Mutational analysis of a minibinder against bacterial S-adenosylmethionine decarboxylase

The target is a bacterial S-adenosylmethionine decarboxylase proenzyme, the precursor of an enzyme of polyamine synthesis.

Target sequence: MGKALGRHILLELSGCPYALLNDVEYVRKSLLEAAERAQVTIISDSFNMFNPHGVSGMVIIAESHISIHTWPEYGYAAIDVFTCGDSALPERAVEYLVEAFQPEEYTTYVVKRGILREEIPQAACEIDTRRVSCAG

Starting binder, 74 residues: GREVQAAINDLIGFMRLVHGGEISEKETKKRSRKLEKQFRKLLKVSKGKDRRIVLNMMSALDANITLFYVLNNQ

A model of the two together, with the target as the first chain:
Amino acid sequence: MGKALGRHILLELSGCPYALLNDVEYVRKSLLEAAERAQVTIISDSFNMFNPHGVSGMVIIAESHISIHTWPEYGYAAIDVFTCGDSALPERAVEYLVEAFQPEEYTTYVVKRGILREEIPQAACEIDTRRVSCAG
Amino acid sequence: GREVQAAINDLIGFMRLVHGGEISEKETKKRSRKLEKQFRKLLKVSKGKDRRIVLNMMSALDANITLFYVLNNQ
Repeated sequence: MGKALGRHILLELSGCPYALLNDVEYVRKSLLEAAERAQVTIISDSFNMFNPHGVSGMVIIAESHISIHTWPEYGYAAIDVFTCGDSALPERAVEYLVEAFQPEEYTTYVVKRGILREEIPQAACEIDTRRVSCAG
Repeated sequence: GREVQAAINDLIGFMRLVHGGEISEKETKKRSRKLEKQFRKLLKVSKGKDRRIVLNMMSALDANITLFYVLNNQ
């Protein structure tokens, strides 16, 4: 078990248009673009469409991942952006994805992962939650 | 390969349950242990790009186990 320092941003989108959340190619392209904006190295991606609706998928990056799970029937998407290292800009991925999926409201949880001190016996987690209403 | 892709799909399914709040602690432990064994077997035989993918997926699995506890212990 390594003492890796990572940043895990959870992004929950509400009130997204059904058509955007149920379009597997749009979801894939959006996550790939988000990864580019986060300045991370893309290794691979995998996306699945569910019947009758919903998309789950992941862009695999050099140090971890960016994933999405959509529930178009509720206008809801859950996104996680997990990066390690100083060069990644995960906030740029979040900003792009909010623009791409056009939510009425979104919430971010910034979870710090790994060791903040040498003797932390469990992973230290800090959660910073922000909720934003998007006026149309 | 095919077996690595199947493991990725299994992991994505697990992550959907975690993010959807549709999974118990008992089931989280069960599924995560099964996935961990699956990825460890693949790591022993994987090379090149597949090996990088397997290593990253093991990291993603660990992150999502932590996420489950963070989201459900608020």

The site is mostly the face of a β-sheet, where hydrophobic target residues (L10, I43, M58, I60, F82) lie among polar ones (S46, S56, H65, S67, H69, D80). Helices 1 and 3 of the binder rest against it. All structures and binding effects described here are computed, and only experiments could confirm them. Each mutant is made from and compared with the current lead, initially the starting binder, and a higher rank means better predicted binding.

Mutant 1. A63→S adds a hydroxyl to a helix 3 residue that rests against target F82. The mutant ranks level with the current lead and is not kept. Serine maintains the F82 contact but finds no hydrogen-bond partner on the target, so the hydroxyl appears to add little.

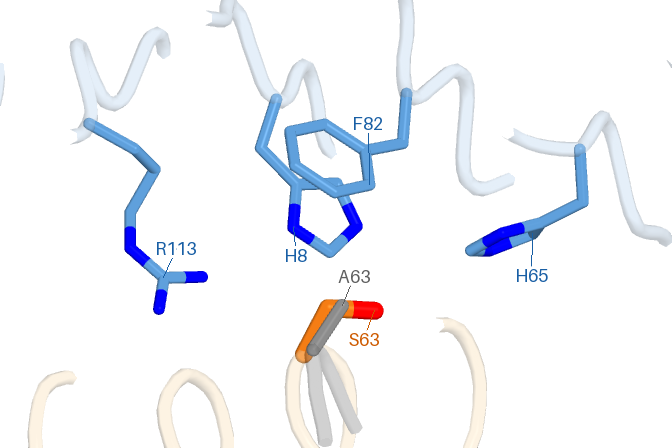
A63→S near target H65, F82 and R113, with the old side chain in gray, the new one in orange and target residues in blue. Throughout, dashed lines are the polar contacts of just the one model drawn; a bond that most other predictions lack is treated as absent in the text.

Mutant 2. M57→R replaces a helix 3 methionine that lies against target M58 and I60. It ranks far lower and is discarded. The model cannot place this binder reliably, so there are no new contacts to read. A likely cause is the cost of burying a charge against two hydrophobic side chains.

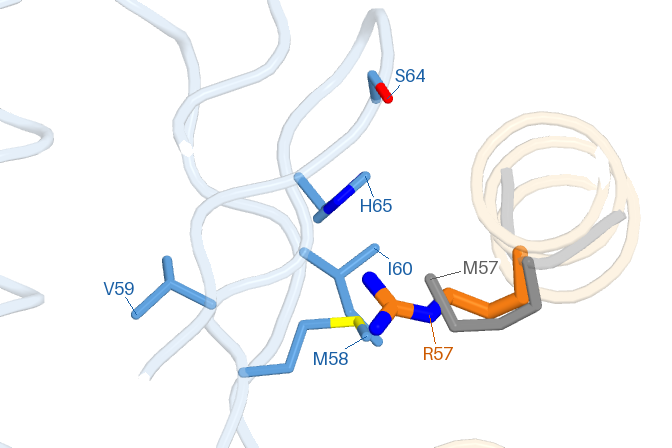
M57→R laid onto the earlier design's pose, near target M58, I60 and H65.

Mutant 3. I12→V, N56→Y and A60→F are made together. In helix 1, I12 covers target S46, S56, G57 and M58. In helix 3, N56 touches target I60 and hydrogen-bonds to the backbone of I61 and A62, while A60 meets target H65. The combination ranks far below the current lead and is dropped, with no dependable binding mode predicted. The aromatic rings may crowd the sheet, and valine may underfill its site, but these effects cannot be separated.

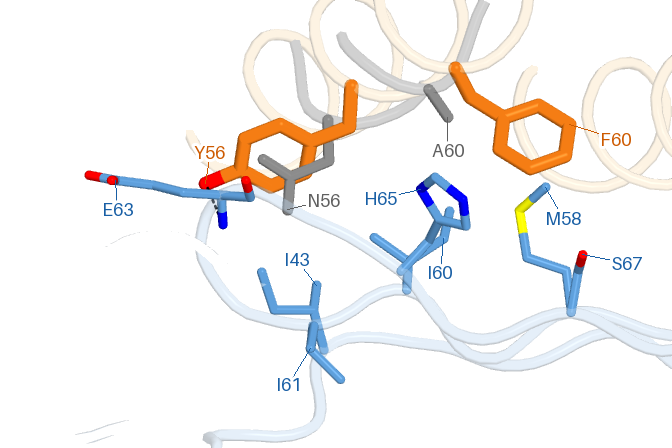
N56→Y and A60→F near target M58, I60, I61 and H65.

Mutant 4. A63→R puts a long, positive side chain in place of the alanine beside target F82. The rank is essentially unchanged, and the current lead stays. Arginine still touches F82 but comes near the like charge of target R113, and binder H19, A60 and V70 lose contacts with target D80, H65 and I127, respectively. The position probably has enough room to absorb the change.

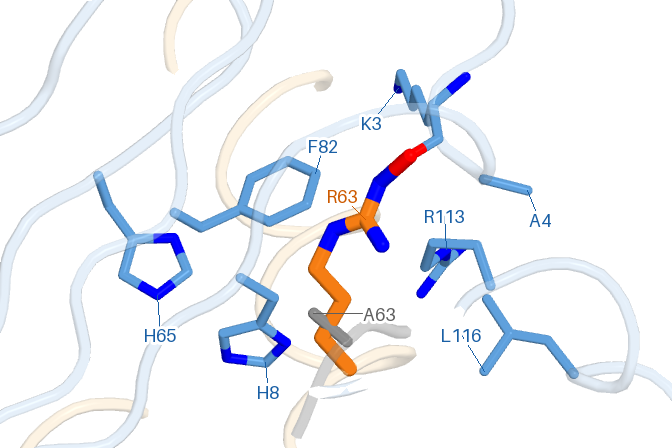
A63→R with target H8, F82 and R113 nearby.

Mutant 5. This mutant combines I8→T, R16→N and D62→F. I8 only grazes target S46 and I60, as D62 does target R113. R16, in helix 1, lies against target F50, H69 and W71 and hydrogen-bonds to S56 and the backbone of V55 and T70. The mutant ranks far lower, yields no reliable complex and is set aside. Asparagine is probably too short to reproduce the arginine's network, although the other mutations may contribute.

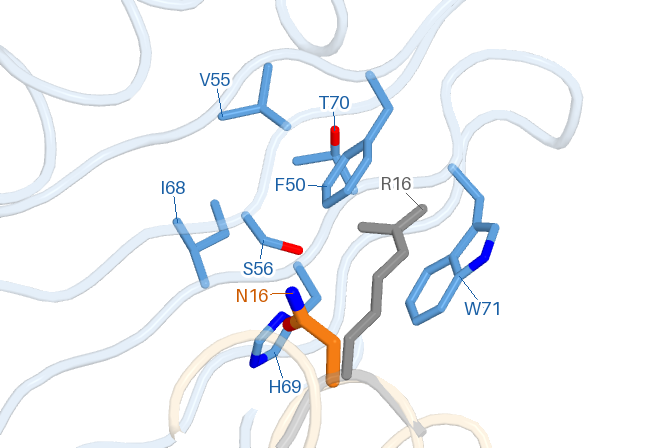
R16→N laid onto the earlier design's pose, among target F50, V55, S56, H69, T70 and W71.

Mutant 6. G20→A adds a methyl group where helix 1 just brushes target W71. Mutant and current lead rank about equally, so glycine remains. Alanine now packs against W71 and binder N56 gains contact with target S64, while binder H19 and V70 lose target D80 and I127. The small gains and losses may cancel.

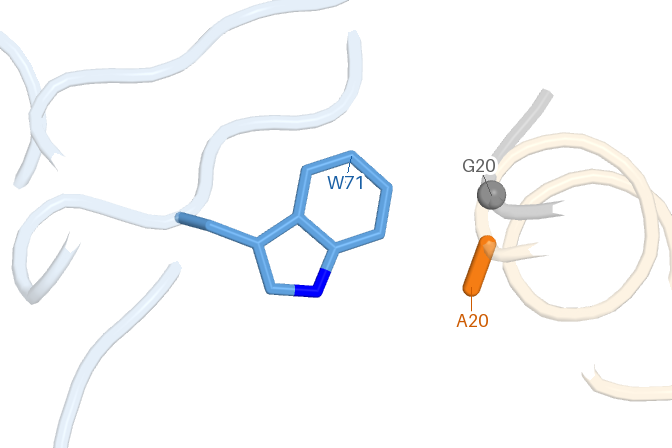
G20→A beside target W71.

Mutant 7. M15→P, D62→E and N64→L alter both interface helices. M15 contacts target M58, whereas D62 lightly touches target R113 and N64 skims target H65 and D80. This set ranks far lower and is not retained. No convincing complex is predicted. Proline lacks the backbone NH that a helix needs and could distort helix 1, but it is not tested alone.

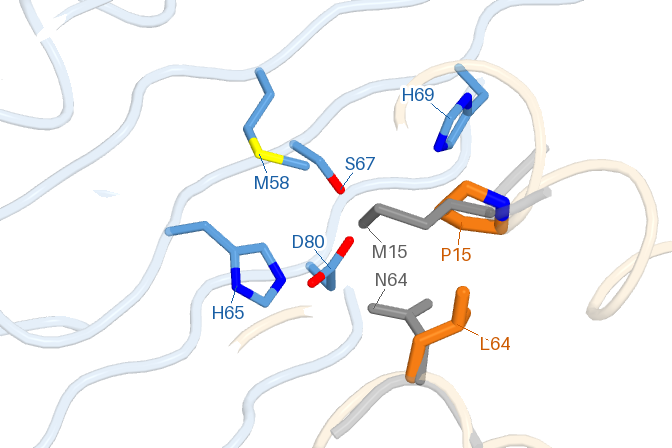
M15→P and N64→L laid onto the earlier design's pose, near target M58, H65, H69 and D80.

Mutant 8. I8→F enlarges the helix 1 residue that scarcely reaches target S46 and I60. The mutant ranks higher and becomes the current lead. The ring packs against target D45, S46, M58 and I60, apparently filling space that isoleucine leaves open. Elsewhere, binder A60 gains contact with target M58, L67 reaches target V111 and N64 hydrogen-bonds to target H65, while binder M15 and I53 lose target M58 and I43.

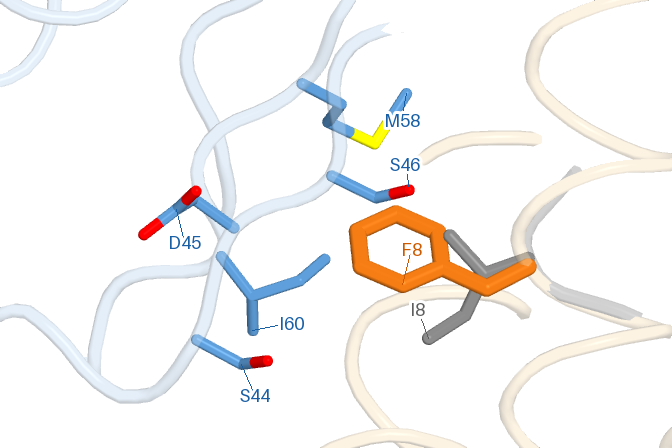
I8→F near target D45, S46, M58 and I60.

Mutant 9. K49→R, L55→K and L67→V all fall in helix 3. K49 lies against target I43 and hydrogen-bonds to its backbone, L55 has no persistent target contact, and L67 touches target H8, L10 and V111. Together they rank higher, and all three are carried forward. R49 keeps the backbone bond and adds one to target S44, K55 stays off the interface, and V67 retains only target L10. Binder V70 gains target L10 and Y109, and M15 regains target M58, although the N64 bond to target H65 and the T66 contact with target R113 disappear. The arginine's extra bond or repacking around the smaller valine could explain the gain, but no mutation is isolated.

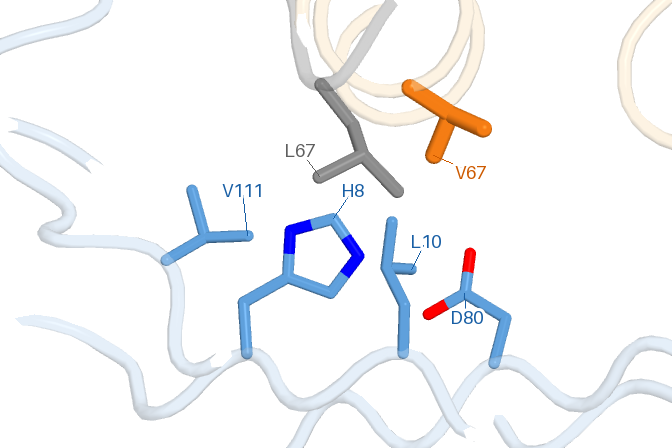
L67→V near target H8, L10 and V111.

Mutant 10. A63→S is now made in the new lead, where alanine still sits against target F82. The ranking hardly moves, and alanine is retained. Serine again makes the same contact, suggesting that this position is indifferent to the hydroxyl in both backgrounds.

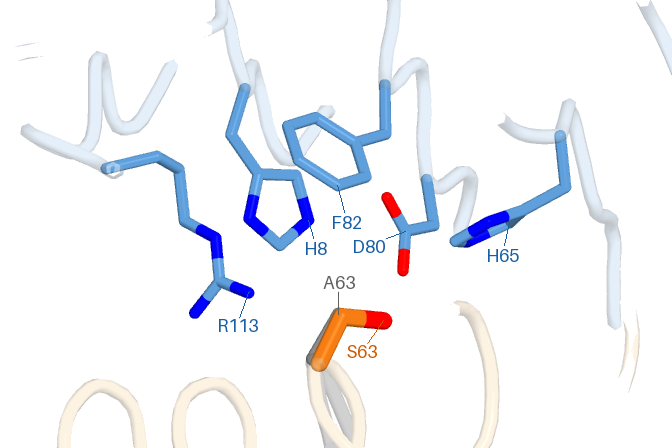
A63→S with target H65, D80, F82 and R113 around it.

Mutant 11. F8→L, R16→I and A63→T are introduced together. F8 covers target D45, S46, M58 and I60, R16 holds its hydrogen-bond network beside target F50, H69 and W71, and A63 touches target F82. Ranking far below the current lead, the mutant is discarded. Its position on the target is unresolved. Isoleucine cannot form the arginine's side-chain hydrogen bonds and leucine offers less surface than phenylalanine, so either could contribute.

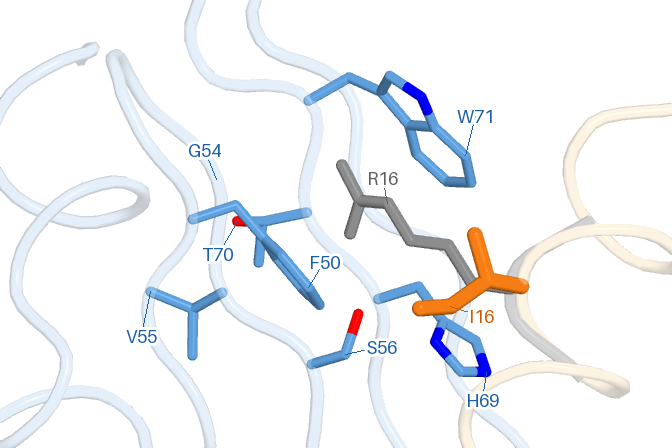
R16→I among target F50, V55, S56, H69, T70 and W71.

Mutant 12. T66→E places an acid in helix 3, where threonine now contacts target I120. There is no appreciable change in rank, and the mutation is not adopted. Glutamate only brushes target L116 and forms no salt bridge with nearby R113 or R117. This edge of the interface seems to matter little.

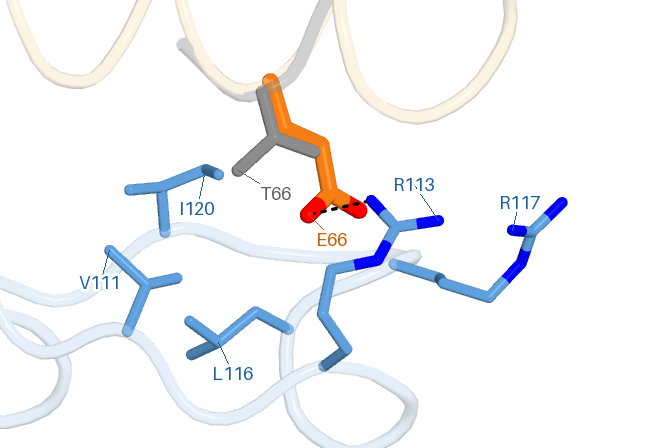
T66→E near target R113, L116, R117 and I120.

Mutant 13. R16→E reverses the charge of the residue that lies against target F50, H69 and W71 and bonds to V55, S56 and T70. It ranks far lower, leaving the current lead in place, and the model finds no trustworthy arrangement for the pair. Glutamate is shorter and cannot donate hydrogen bonds to backbone carbonyls. This single mutation supports the inference that losing R16 also harms mutants 5 and 11.

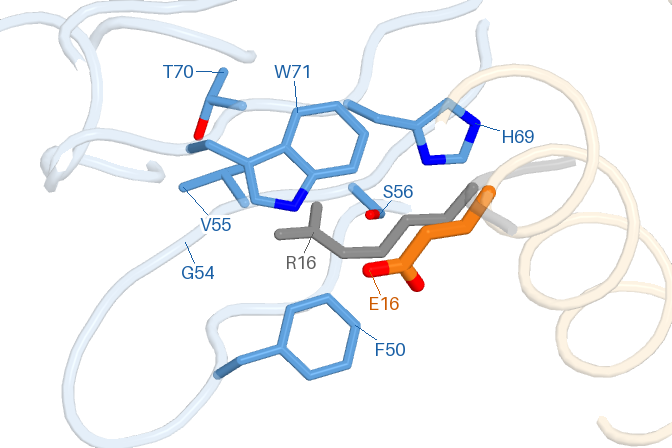
R16→E among target F50, V55, S56, H69, T70 and W71.

Mutant 14. A60→I, V70→A and L71→F redistribute bulk along helix 3. A60 contacts target M58 and H65, V70 contacts target L10 and Y109, and L71 also meets Y109. The mutant ranks far lower and is dropped. Binder I60 keeps the alanine's partners, A70 merely grazes target C125 and I127, and F71 spreads over target L10, Y109 and I127. Binder N64 gains hydrogen bonds to target H65 and D80, while N56 loses its bond to the target S64 backbone and M15 loses target M58. These mixed changes do not explain the size of the drop.

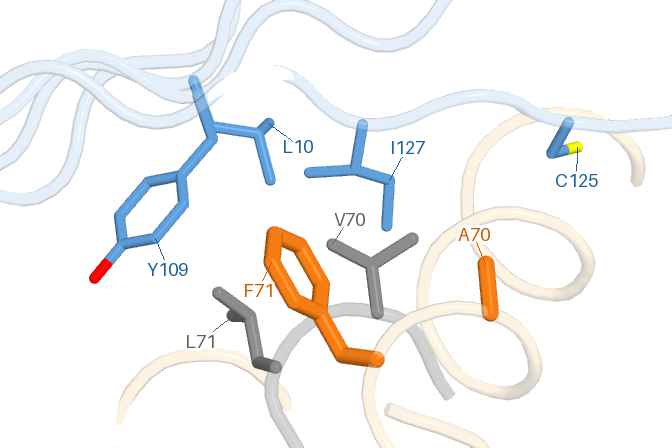
V70→A and L71→F, with the old binder laid onto the new pose, near target L10, Y109, C125 and I127.

Mutant 15. G20→D, S59→L and V67→I each enlarge a side chain. G20 and S59 make glancing contact with target W71 and S64, respectively, and V67 rests on target L10. The result ranks lower and is not kept. D20 now packs against W71, L59 against S64, and I67 against target H8 as well as L10. Added contact is evidently not enough; a carboxylate pressed against the tryptophan may be costly, though its share is unknown.

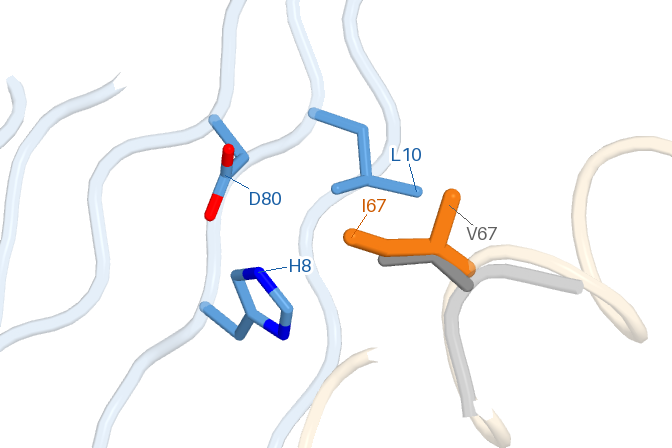
V67→I near target H8, L10 and D80.

Mutant 16. G20→I puts a branched hydrophobic residue where glycine skims target W71. The mutant ranks far lower, so glycine stays. Isoleucine contacts target W71 and Y76. Since alanine is tolerated here and the aspartate-containing mutant also ranks lower, the likely limit is space, with larger side chains hindering the close approach of helix 1.

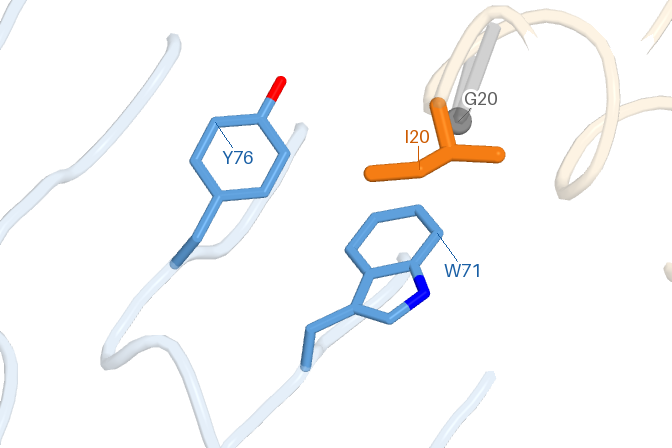
G20→I beside target W71 and Y76.

Mutant 17. I12→W replaces the helix 1 residue seated on target S46, S56 and M58. This mutant ranks far below the current lead, which is retained. Tryptophan keeps target S56 and M58 and reaches N48 and H69, but loses S46. Binder N9 and N56 lose hydrogen bonds to target S46 and S64, and L11 loses target M58. The large ring probably displaces its neighbors from the sheet.

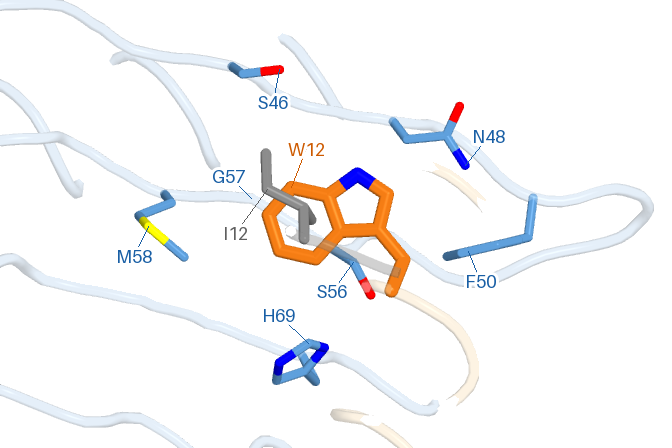
I12→W near target S46, N48, S56, M58 and H69.

Mutant 18. M15→E exchanges a helix 1 methionine touching target M58 for an acid. It ranks higher and becomes the current lead. Glutamate hydrogen-bonds to target S67 and H69 and packs against H69. These polar partners apparently outweigh both the lost M58 contact and the nearby like charge of target D80.

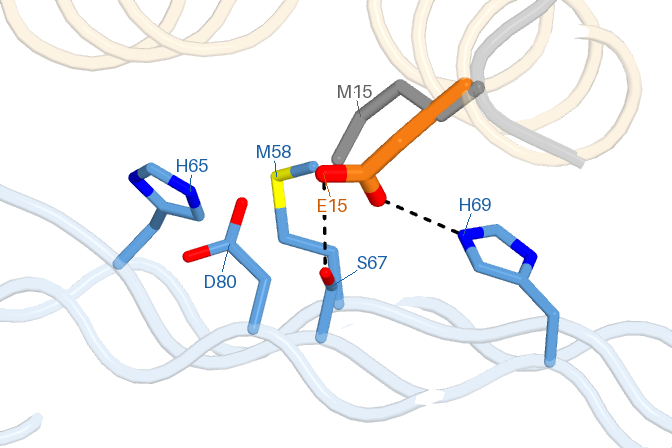
M15→E near target M58, S67, H69 and D80.

Mutant 18 is the best design overall. It carries I8→F, M15→E, K49→R, L55→K and L67→V, ranks far higher than the starting binder and has a confidently predicted interface.

Final sequence: GREVQAAFNDLIGFERLVHGGEISEKETKKRSRKLEKQFRKLLKVSKGRDRRIVKNMMSALDANITVFYVLNNQ

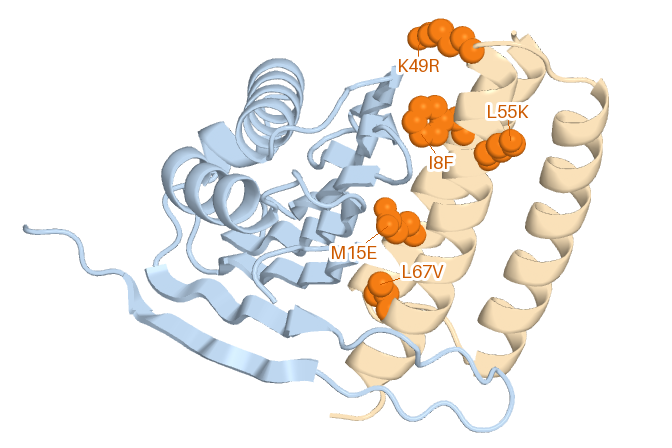
The final complex, with the target in pale blue, the binder in pale orange and side chains that differ from the start as orange spheres.

For this target, the predictions favor a helix 1 that matches the sheet's alternating chemistry. Binder position 8 suits an aromatic ring over target M58 and I60, position 12 a medium-sized hydrophobic residue such as isoleucine, and position 15 a glutamate that bonds to target S67 and H69. Position 16 calls for arginine, which combines packing near target F50 and W71 with hydrogen bonds to the backbone. Binder Q5 and N9 supply polar partners for target S46.

In helix 3, the favored design keeps methionine at 57, asparagine at 56 and alanine at 60. It also has arginine at 49 beside target I43 and S44 and valine at 67 on target L10, although support for those two comes only from a combined mutant. Positions 63 and 66 tolerate the single substitutions tried without benefiting. The predictions argue against replacing R16, putting a positive charge at 57, enlarging 12 to tryptophan or going beyond alanine at 20, and they show that extra contacts alone do not ensure better predicted binding.